Reshaping a nanobody against a Bacillales helix-turn-helix regulator

The binder covers a mostly helical surface of its target, a helix-turn-helix transcriptional regulator from Bacillales, where greasy side chains lie among charged and polar ones. The sequence shown may be just one domain of that protein.

Target: MNEMSEKIRIALIKKGMTLTQLAEKMGVSQPNLSKKLKRNNFNEEELRRIAKLLDMKYEAYFVMGDGTKI

The binder is a 126-residue nanobody, numbered sequentially along the chain rather than by an antibody scheme.

Starting design: QVQLVESGGGLVQAGDSLRLSCAASGRTFSSYYMGWFRQALGKEREFVAVISRRNSFTYYTDSVKGRFTISRDNAKNTVYLQMNSLKPEDTAVYYCARLNEDDFDGILQAGGYDYWGQGTQVTVSS

The predicted pose of the binder on its target:
Amino acid sequence: MNEMSEKIRIALIKKGMTLTQLAEKMGVSQPNLSKKLKRNNFNEEELRRIAKLLDMKYEAYFVMGDGTKI
Amino acid sequence: QVQLVESGGGLVQAGDSLRLSCAASGRTFSSYYMGWFRQALGKEREFVAVISRRNSFTYYTDSVKGRFTISRDNAKNTVYLQMNSLKPEDTAVYYCARLNEDDFDGILQAGGYDYWGQGTQVTVSS
């Protein structure tokens, strides 16, 4: 299972954006973003913002036993 | 304290295949991105391929896409580079390297890697 930090790393490579560029767009220092990435310490607000900055969609849902998503 | 040892190089003809192996020492191999670089005579060491921690993502320099495949076996602490349809311009010393986890911006550059093997020579004759 890929943790969310790994998904962010992969997205950066695929989008041709550096961690430094993402940090700049987020208004944080690169060391602080790198630390959060290493610790996988992102809340949902941060993930939605990262997705927007990468021109990607962030989706999250719970899946019930019958397959229904909420 | 990490050692990387490449093997599998040799002299081959254009169109041939080779498989390189990189055996890693150390108990945290599975926690790191691993890369292959190459250095032709008189040139700088250049990025070839990188693989994520669990074989979930690979990325290649344009000149090898479709011909080279990077893979890893975390149980054996080994990373591989399968090189198909070799060309004379692939002639180089090939190096295995471990990405510095604190320098992800350097993932496509030699400067981002903190441990290196000694290299294995690949020579492709026309």

All structures and binding effects described here come from computer prediction, not from experiments. Each mutant carries one or more swaps in the binder and is compared with the incumbent, the best design so far.

1. What does Ser52→Pro + Ser56→Gly + Asp102→Tyr + Phe104→Asp do? Both CDR2 serines graze the target's Glu6. In CDR3, Asp102 forms a salt bridge with target Lys38, and Phe104 rests against Arg9, Leu12 and Ile13. Prediction: The mutant is less likely to bind, by the model, and cannot be placed reliably. Losing a salt bridge and putting a charge on a greasy patch could both hurt, but the swaps cannot be judged separately.

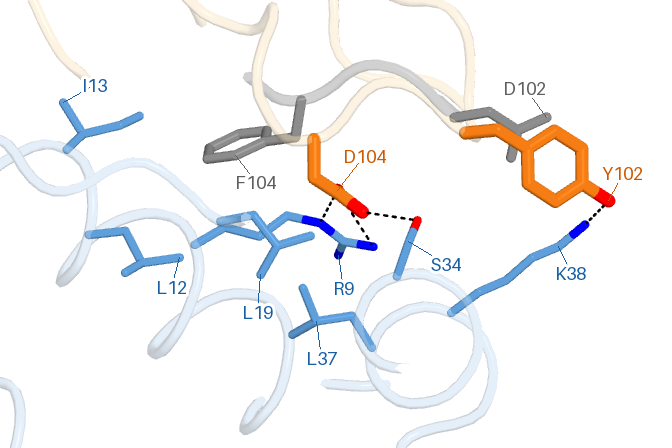
Phe104→Asp and Asp102→Tyr near target Arg9, Leu12, Ile13 and Lys38, with old side chains in gray, new ones in orange and target residues in blue. Each close-up shows one of several predicted models, with close polar atoms joined by dashes; a bond that most other predictions lack is treated as absent in the text.

2. What about Ser56→Gln alone? This CDR2 serine only brushes the target's Asn2, Glu6 and Ile10. Prediction: The modelled interaction is essentially unchanged. Gln56 hydrogen-bonds to Asn2, but a bond at the edge of the site may be worth little more than one to water.

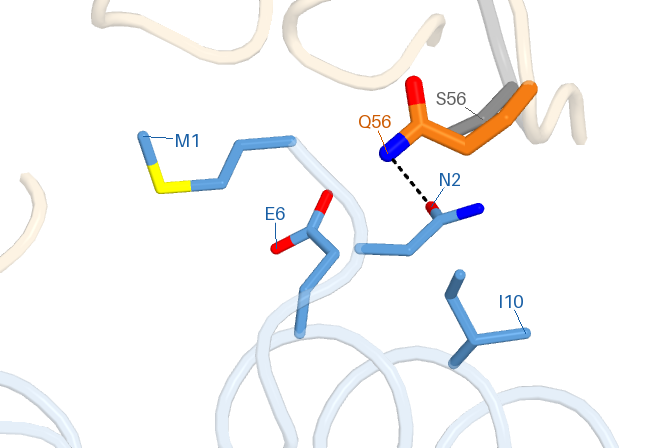
Ser56→Gln beside target Asn2, Glu6 and Ile10.

3. How does Asp105→Val fare? In CDR3, Asp105 lies against the target's Thr18 and Leu19 and hydrogen-bonds to the backbone of Leu19 and Thr20, as well as the Thr20 side chain. Prediction: The modelled interaction gets weaker, with no dependable placement. Aspartate suits the exposed backbone NH groups at the start of a helix, and valine's side chain probably fails because it cannot accept their bonds.

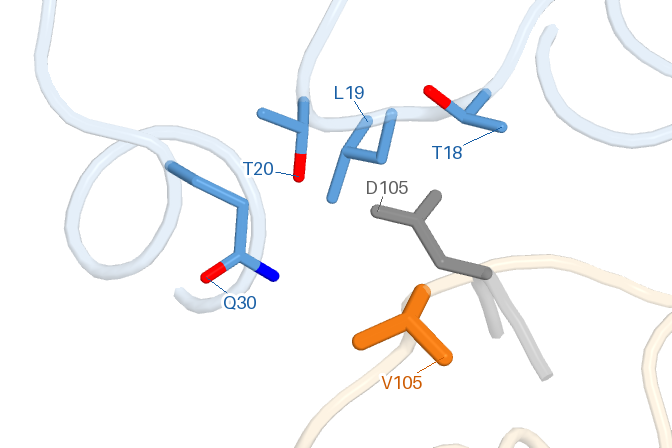
Asp105→Val beside target Thr18, Leu19 and Thr20.

4. What follows from Phe57→Leu + Glu101→Asp + Phe104→Gln + Asp105→Ile? Phe57 in CDR2 covers the target's Ile10, Ile13 and Lys14, while Glu101 in CDR3 has no lasting contact. Phe104 meets Arg9, Leu12 and Ile13, and Asp105 holds Leu19 and Thr20. Prediction: By the model, this mutant is far less likely to bind, and its position is uncertain. Removing two aromatic rings along with the aspartate's bonds probably leaves too little grip.

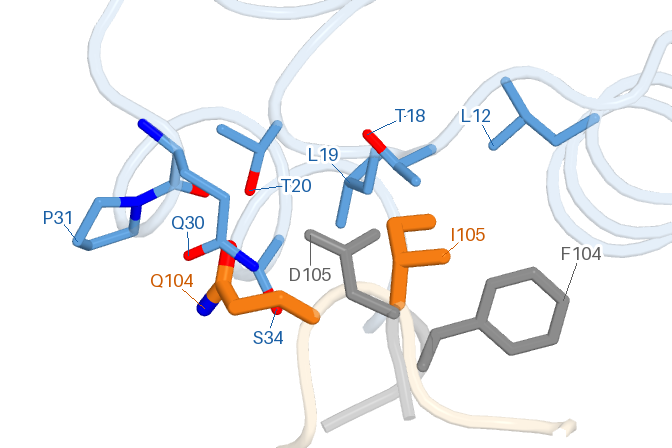
Asp105→Ile and Phe104→Gln laid onto the incumbent's pose, near target Leu12, Thr18, Leu19 and Thr20.

5. How does Asp105→Tyr compare, at the residue bonded to the target's Leu19 and Thr20? Prediction: The modelled interaction gets much weaker, and no trustworthy complex emerges. Tyrosine can hydrogen-bond, but its hydroxyl sits beyond a bulky ring and probably cannot stand in for a compact carboxylate.

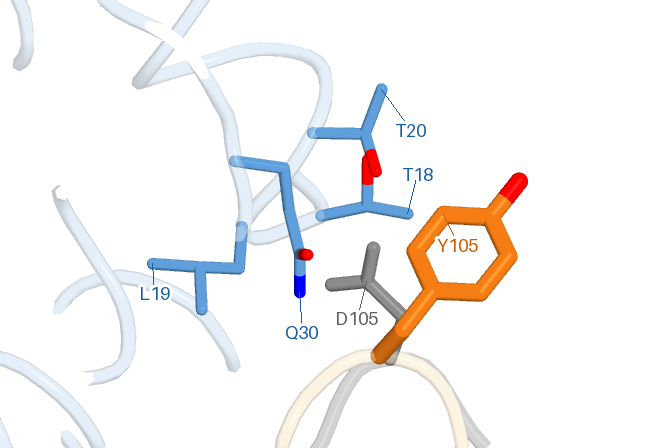
Asp105→Tyr next to target Thr18, Leu19 and Thr20.

6. What is the effect of Tyr33→Ile? This CDR1 tyrosine hydrogen-bonds to the target's Glu6 and leans on Glu6 and Arg9. Prediction: Binding is less likely, by the model, which finds no convincing arrangement. A short, branched side chain presumably lacks the reach and flat face that an aromatic ring offers this helix.

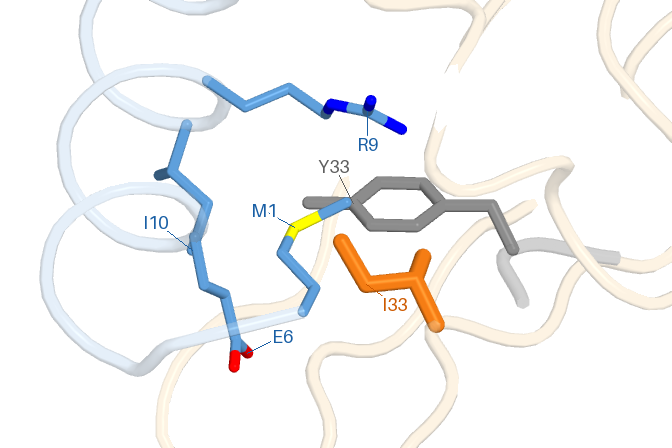
Tyr33→Ile facing target Glu6, Arg9 and Ile10.

7. What comes of Arg54→Val + Phe57→Leu + Asp105→Gly + Ile107→Val? Arg54 in CDR2 grazes the target's Met1, Phe57 covers Ile10, Ile13 and Lys14, Asp105 bonds to Leu19 and Thr20, and Ile107 in CDR3 touches Ile13. Prediction: The modelled interaction weakens, and the placement is unreliable. Losing Asp105 fits the earlier pattern, though trimming the side chains around Ile13 may also contribute.

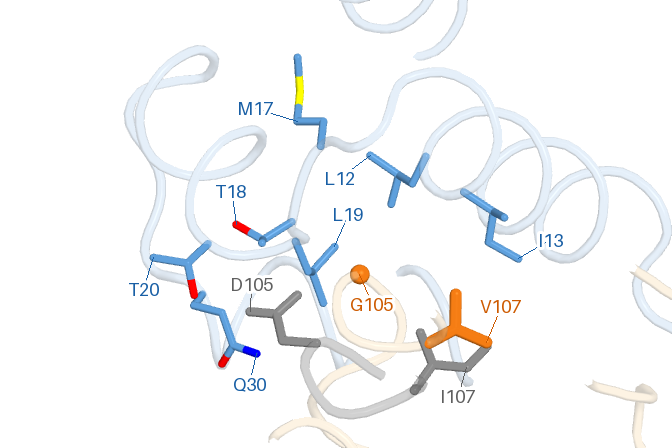
Asp105→Gly and Ile107→Val near target Ile13, Thr18, Leu19 and Thr20.

8. What happens with Phe104→Trp, where the ring rests on the target's Arg9, Leu12 and Ile13? Prediction: The mutant is more likely to bind, by the model, and becomes the incumbent. The binder shifts, and Trp104 reaches target Met1, Ser5, Ile8, Arg9, Leu12, Leu19 and Leu37. The backbone of binder Glu101 now bonds to Arg9, binder Arg53 leaves that like-charged residue, and Asp105 stops leaning on Leu19. Wider greasy coverage and less repulsion may explain the gain.

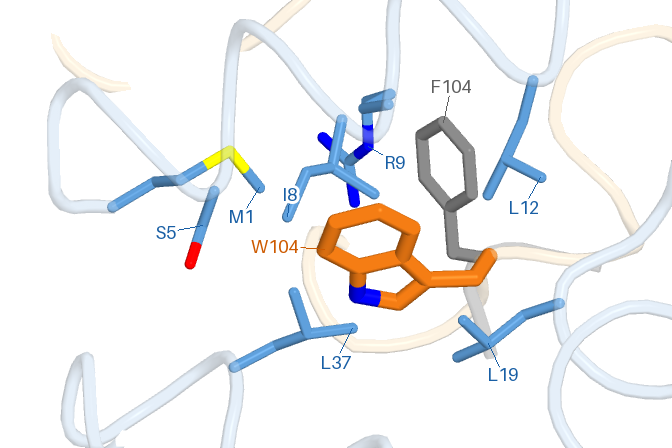
Phe104→Trp among target Met1, Ile8, Arg9, Leu12, Leu19 and Leu37.

9. With Trp104 in place, what does Asn55→Leu do to a CDR2 position that has no regular partner on the target? Prediction: The mutant is about as likely to bind, by the model, and the incumbent stays. Leu55 settles against target Glu6 and Ile10. Binder Glu101 picks up Met1 but loses a salt bridge to Arg9, so gains and losses may cancel.

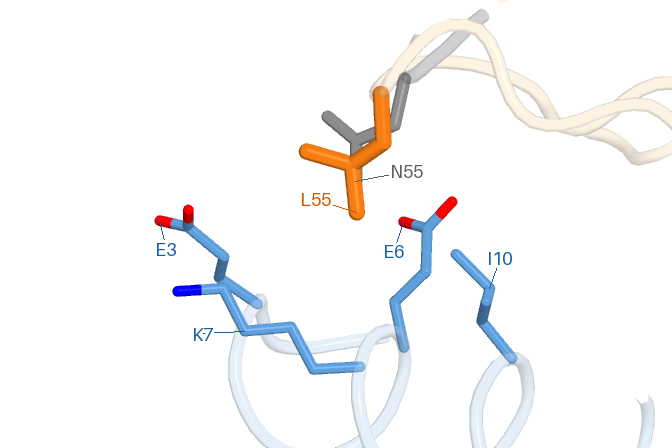
Asn55→Leu beside target Glu6 and Ile10.

10. How does Arg53→Pro turn out? In the incumbent, this CDR2 arginine forms a salt bridge with the target's Glu6 and bonds to the backbone of Met1. Prediction: The modelled interaction gets weaker. Pro53 only skims Glu6, binder Glu101 loses its salt bridge to Arg9, and Trp104 loses Ile8. In this setting, nothing seems to replace the arginine's polar contacts.

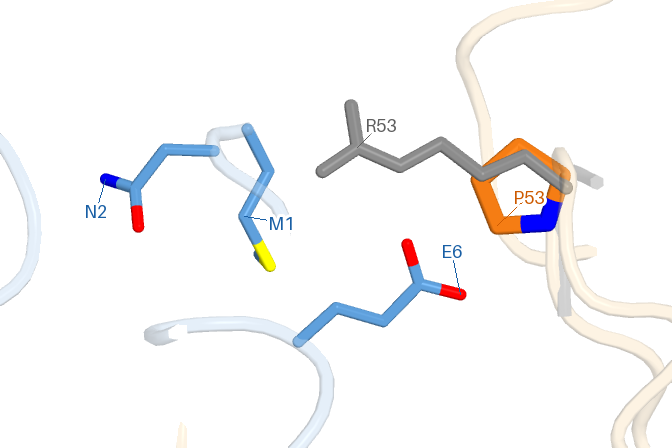
Arg53→Pro near target Met1, Asn2 and Glu6.

11. What about Ser52→Tyr, at a CDR2 residue that lightly touches the target's Glu6? Prediction: The model makes this mutant less likely to bind and cannot position it with confidence. A light contact need not mean spare room, and the ring may crowd the space between loop and helix.

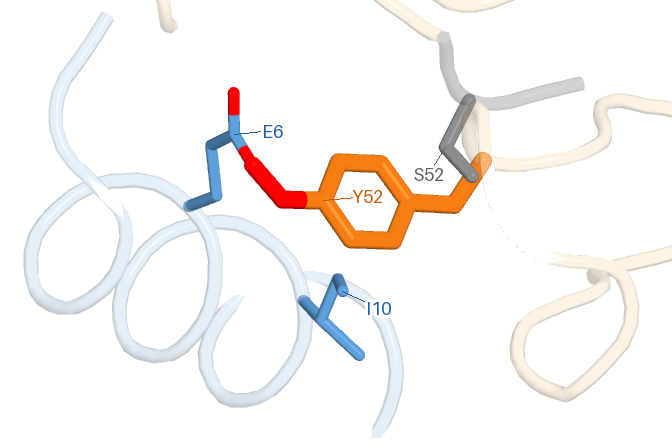
Ser52→Tyr facing target Glu6 and Ile10.

12. What does Tyr33→His + Arg53→Val + Trp104→Ile + Asp105→Tyr bring? Tyr33 and Arg53 both engage the target's Glu6, Trp104 covers the patch around Leu12, and Asp105 bonds to Leu19 and Thr20. Prediction: The modelled interaction becomes far weaker, with no credible placement. Asp105→Tyr was very costly by itself in the starting design, so this says little about the other swaps.

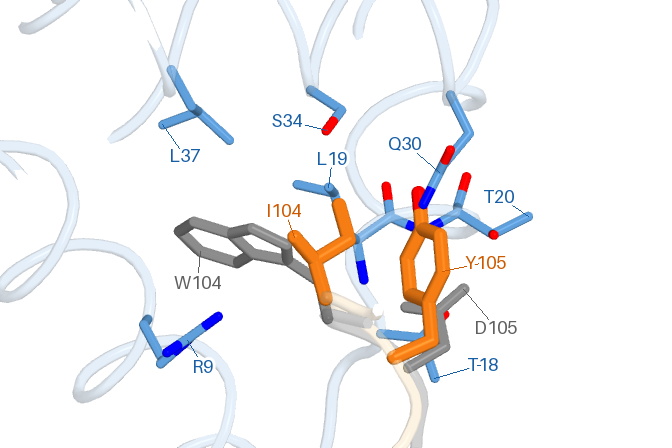
Trp104→Ile and Asp105→Tyr laid onto the incumbent's pose, near target Arg9, Leu19, Thr20 and Leu37.

13. How does Tyr33→Trp + Phe57→Val + Tyr59→His + Asp102→Tyr do? Tyr33 meets the target's Glu6 and Arg9, Phe57 covers Ile10, Ile13 and Lys14, Tyr59 in CDR2 touches Ile13, and Asp102 pairs with Lys38. Prediction: Binding is much less likely, by the model, and the geometry is unresolved. Thinner cover over Ile13 and the lost salt bridge are plausible causes, but no swap can be singled out.

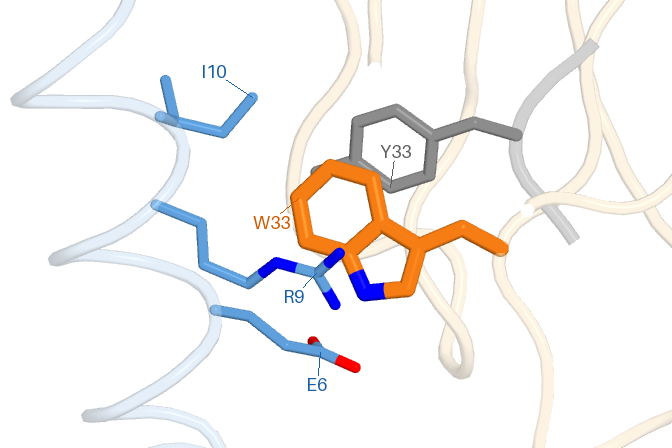
Tyr33→Trp beside target Glu6, Arg9 and Ile10.

14. What results from Arg54→Met + Phe57→His + Tyr59→His + Leu99→Ile? Arg54 now has no stable contact, Phe57 and Tyr59 share the target's Ile13, and Leu99 in CDR3 brushes Arg9. Prediction: The modelled interaction weakens. His57 keeps target Ile10 and Lys14 but releases Ile13, which His59 and now Tyr33 touch. Met54 and Ile99 find no regular partner. Binder Glu101 loses its bonds to Arg9, Arg53 moves near that like charge, and Trp104 loses Met1. Histidine may suit the isoleucines poorly, though the losses are widespread.

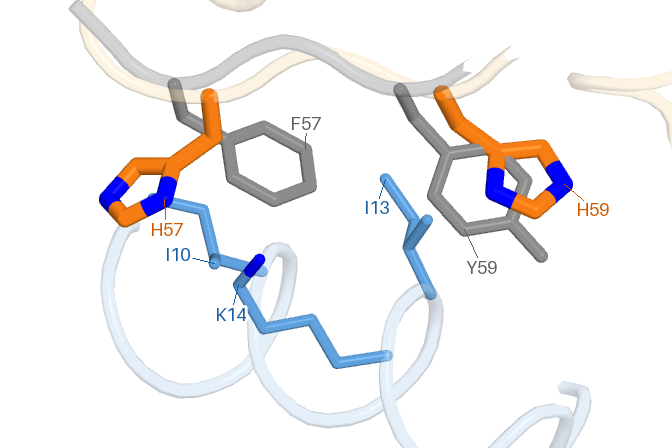
Phe57→His and Tyr59→His over target Ile10, Ile13 and Lys14.

15. What of Tyr33→Gln + Arg53→Asn + Glu101→Met + Trp104→Leu? Tyr33 and Arg53 hold the target's Glu6, Glu101 holds Arg9 through a salt bridge and a backbone bond, and Trp104 covers the Leu12 patch. Prediction: The mutant is far less likely to bind, by the model, and has no dependable position. Giving up two rings and two salt bridges at once is the probable reason.

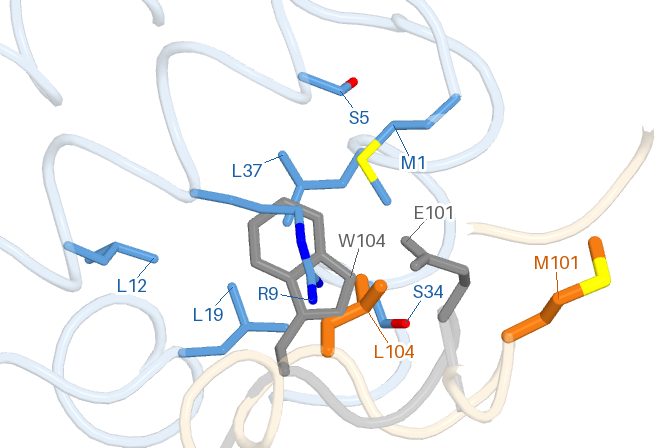
Trp104→Leu and Glu101→Met near target Met1, Arg9, Leu12 and Leu37.

16. What does Glu101→Asp do alone, at the residue paired with the target's Arg9? Prediction: The modelled interaction holds about level, and the incumbent remains. Asp101 keeps both the salt bridge and the backbone hydrogen bond, suggesting that either acid can reach.

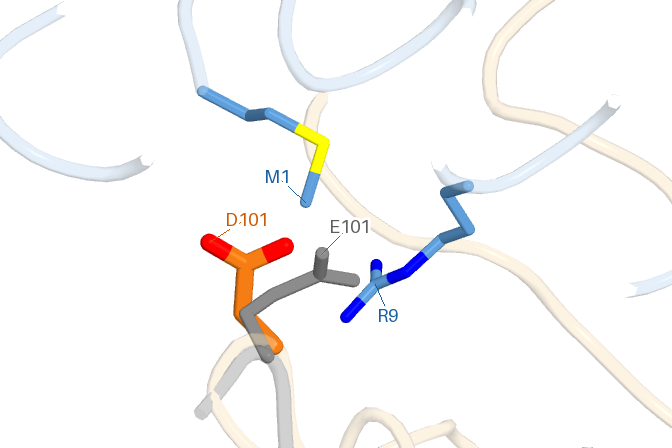
Glu101→Asp beside target Met1 and Arg9.

17. What is the outcome of Tyr33→Trp + Arg53→Pro + Arg54→Ser + Trp104→Phe? Tyr33 meets the target's Glu6 and Arg9, Arg53 bonds to Glu6 and Met1, Arg54 has no settled partner, and Trp104 covers the Leu12 patch. Prediction: The modelled interaction gets much stronger, and this mutant becomes the incumbent. Trp33 spans target Arg9, Ile10 and Ile13, while Phe104 returns to Arg9, Leu12 and Ile13. Pro53 rests on Glu6, Ser54 touches Asn2, and binder Ser52, Ser54 and Ser56 all hydrogen-bond to Glu6. Binder Glu101 loses its backbone bond to Arg9, and Ile107 leaves Ile13. The serine network may compensate for losing Arg53, which would explain why proline fares differently here, but the credit belongs to the combination.

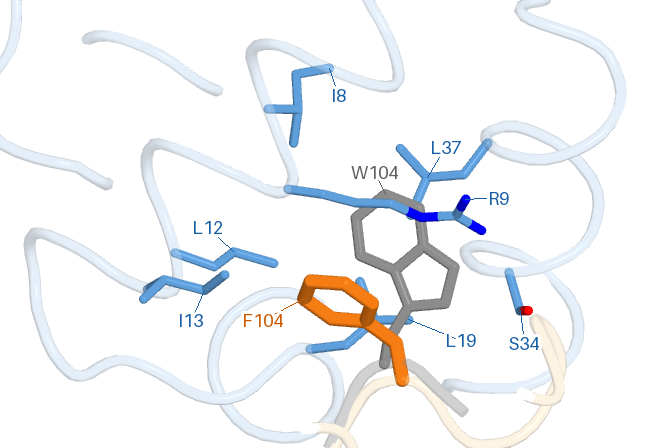
Trp104→Phe among target Arg9, Leu12 and Ile13.

18. On that background, what does Leu108→Phe do to a CDR3 residue with no consistent target contact? Prediction: The mutant is more likely to bind, by the model, and takes over as incumbent. Phe108 only grazes target Ile13, so its contacts do not really explain the gain.

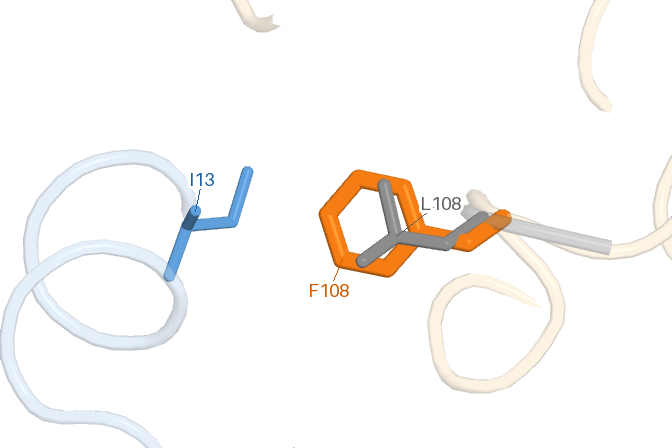
Leu108→Phe near target Ile13.

The best design overall is mutant 18, which carries Tyr33→Trp + Arg53→Pro + Arg54→Ser + Leu108→Phe relative to the start. Its predicted interface is confident, and it is far more likely to bind, by the model, than the starting design.

Final design: QVQLVESGGGLVQAGDSLRLSCAASGRTFSSYWMGWFRQALGKEREFVAVISPSNSFTYYTDSVKGRFTISRDNAKNTVYLQMNSLKPEDTAVYYCARLNEDDFDGIFQAGGYDYWGQGTQVTVSS

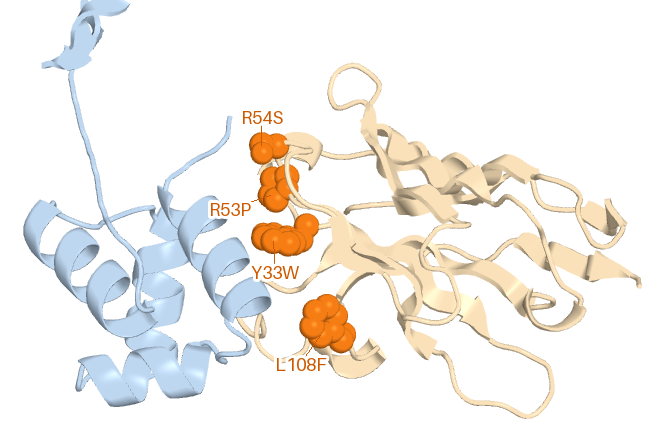
The whole final complex, with the target in pale blue, the binder in pale orange and side chains that differ from the start as orange spheres.

What does this target want from a binder? The predictions favor aromatic cover over its Arg9, Ile10 and Ile13, supplied by binder Trp33, Phe57, Tyr59 and Phe104, with Phe108 a helpful addition. Around target Glu6, they favor small hydrogen-bond donors at binder positions 52, 54 and 56, with Pro53 as part of that combination. They also favor acids in CDR3: Asp105 against target Leu19 and Thr20, Glu101 paired with Arg9, and Asp102 paired with Lys38.

The predictions argue against replacing Asp105, putting a bulky ring at 52, shrinking 33 to isoleucine or introducing Pro53 by itself. Mutants that dropped the aromatic ring at 57 or 104, or the acid at 102, also fared worse, though always alongside other swaps. Extra contacts from 55 or 56 brought no predicted gain on their own.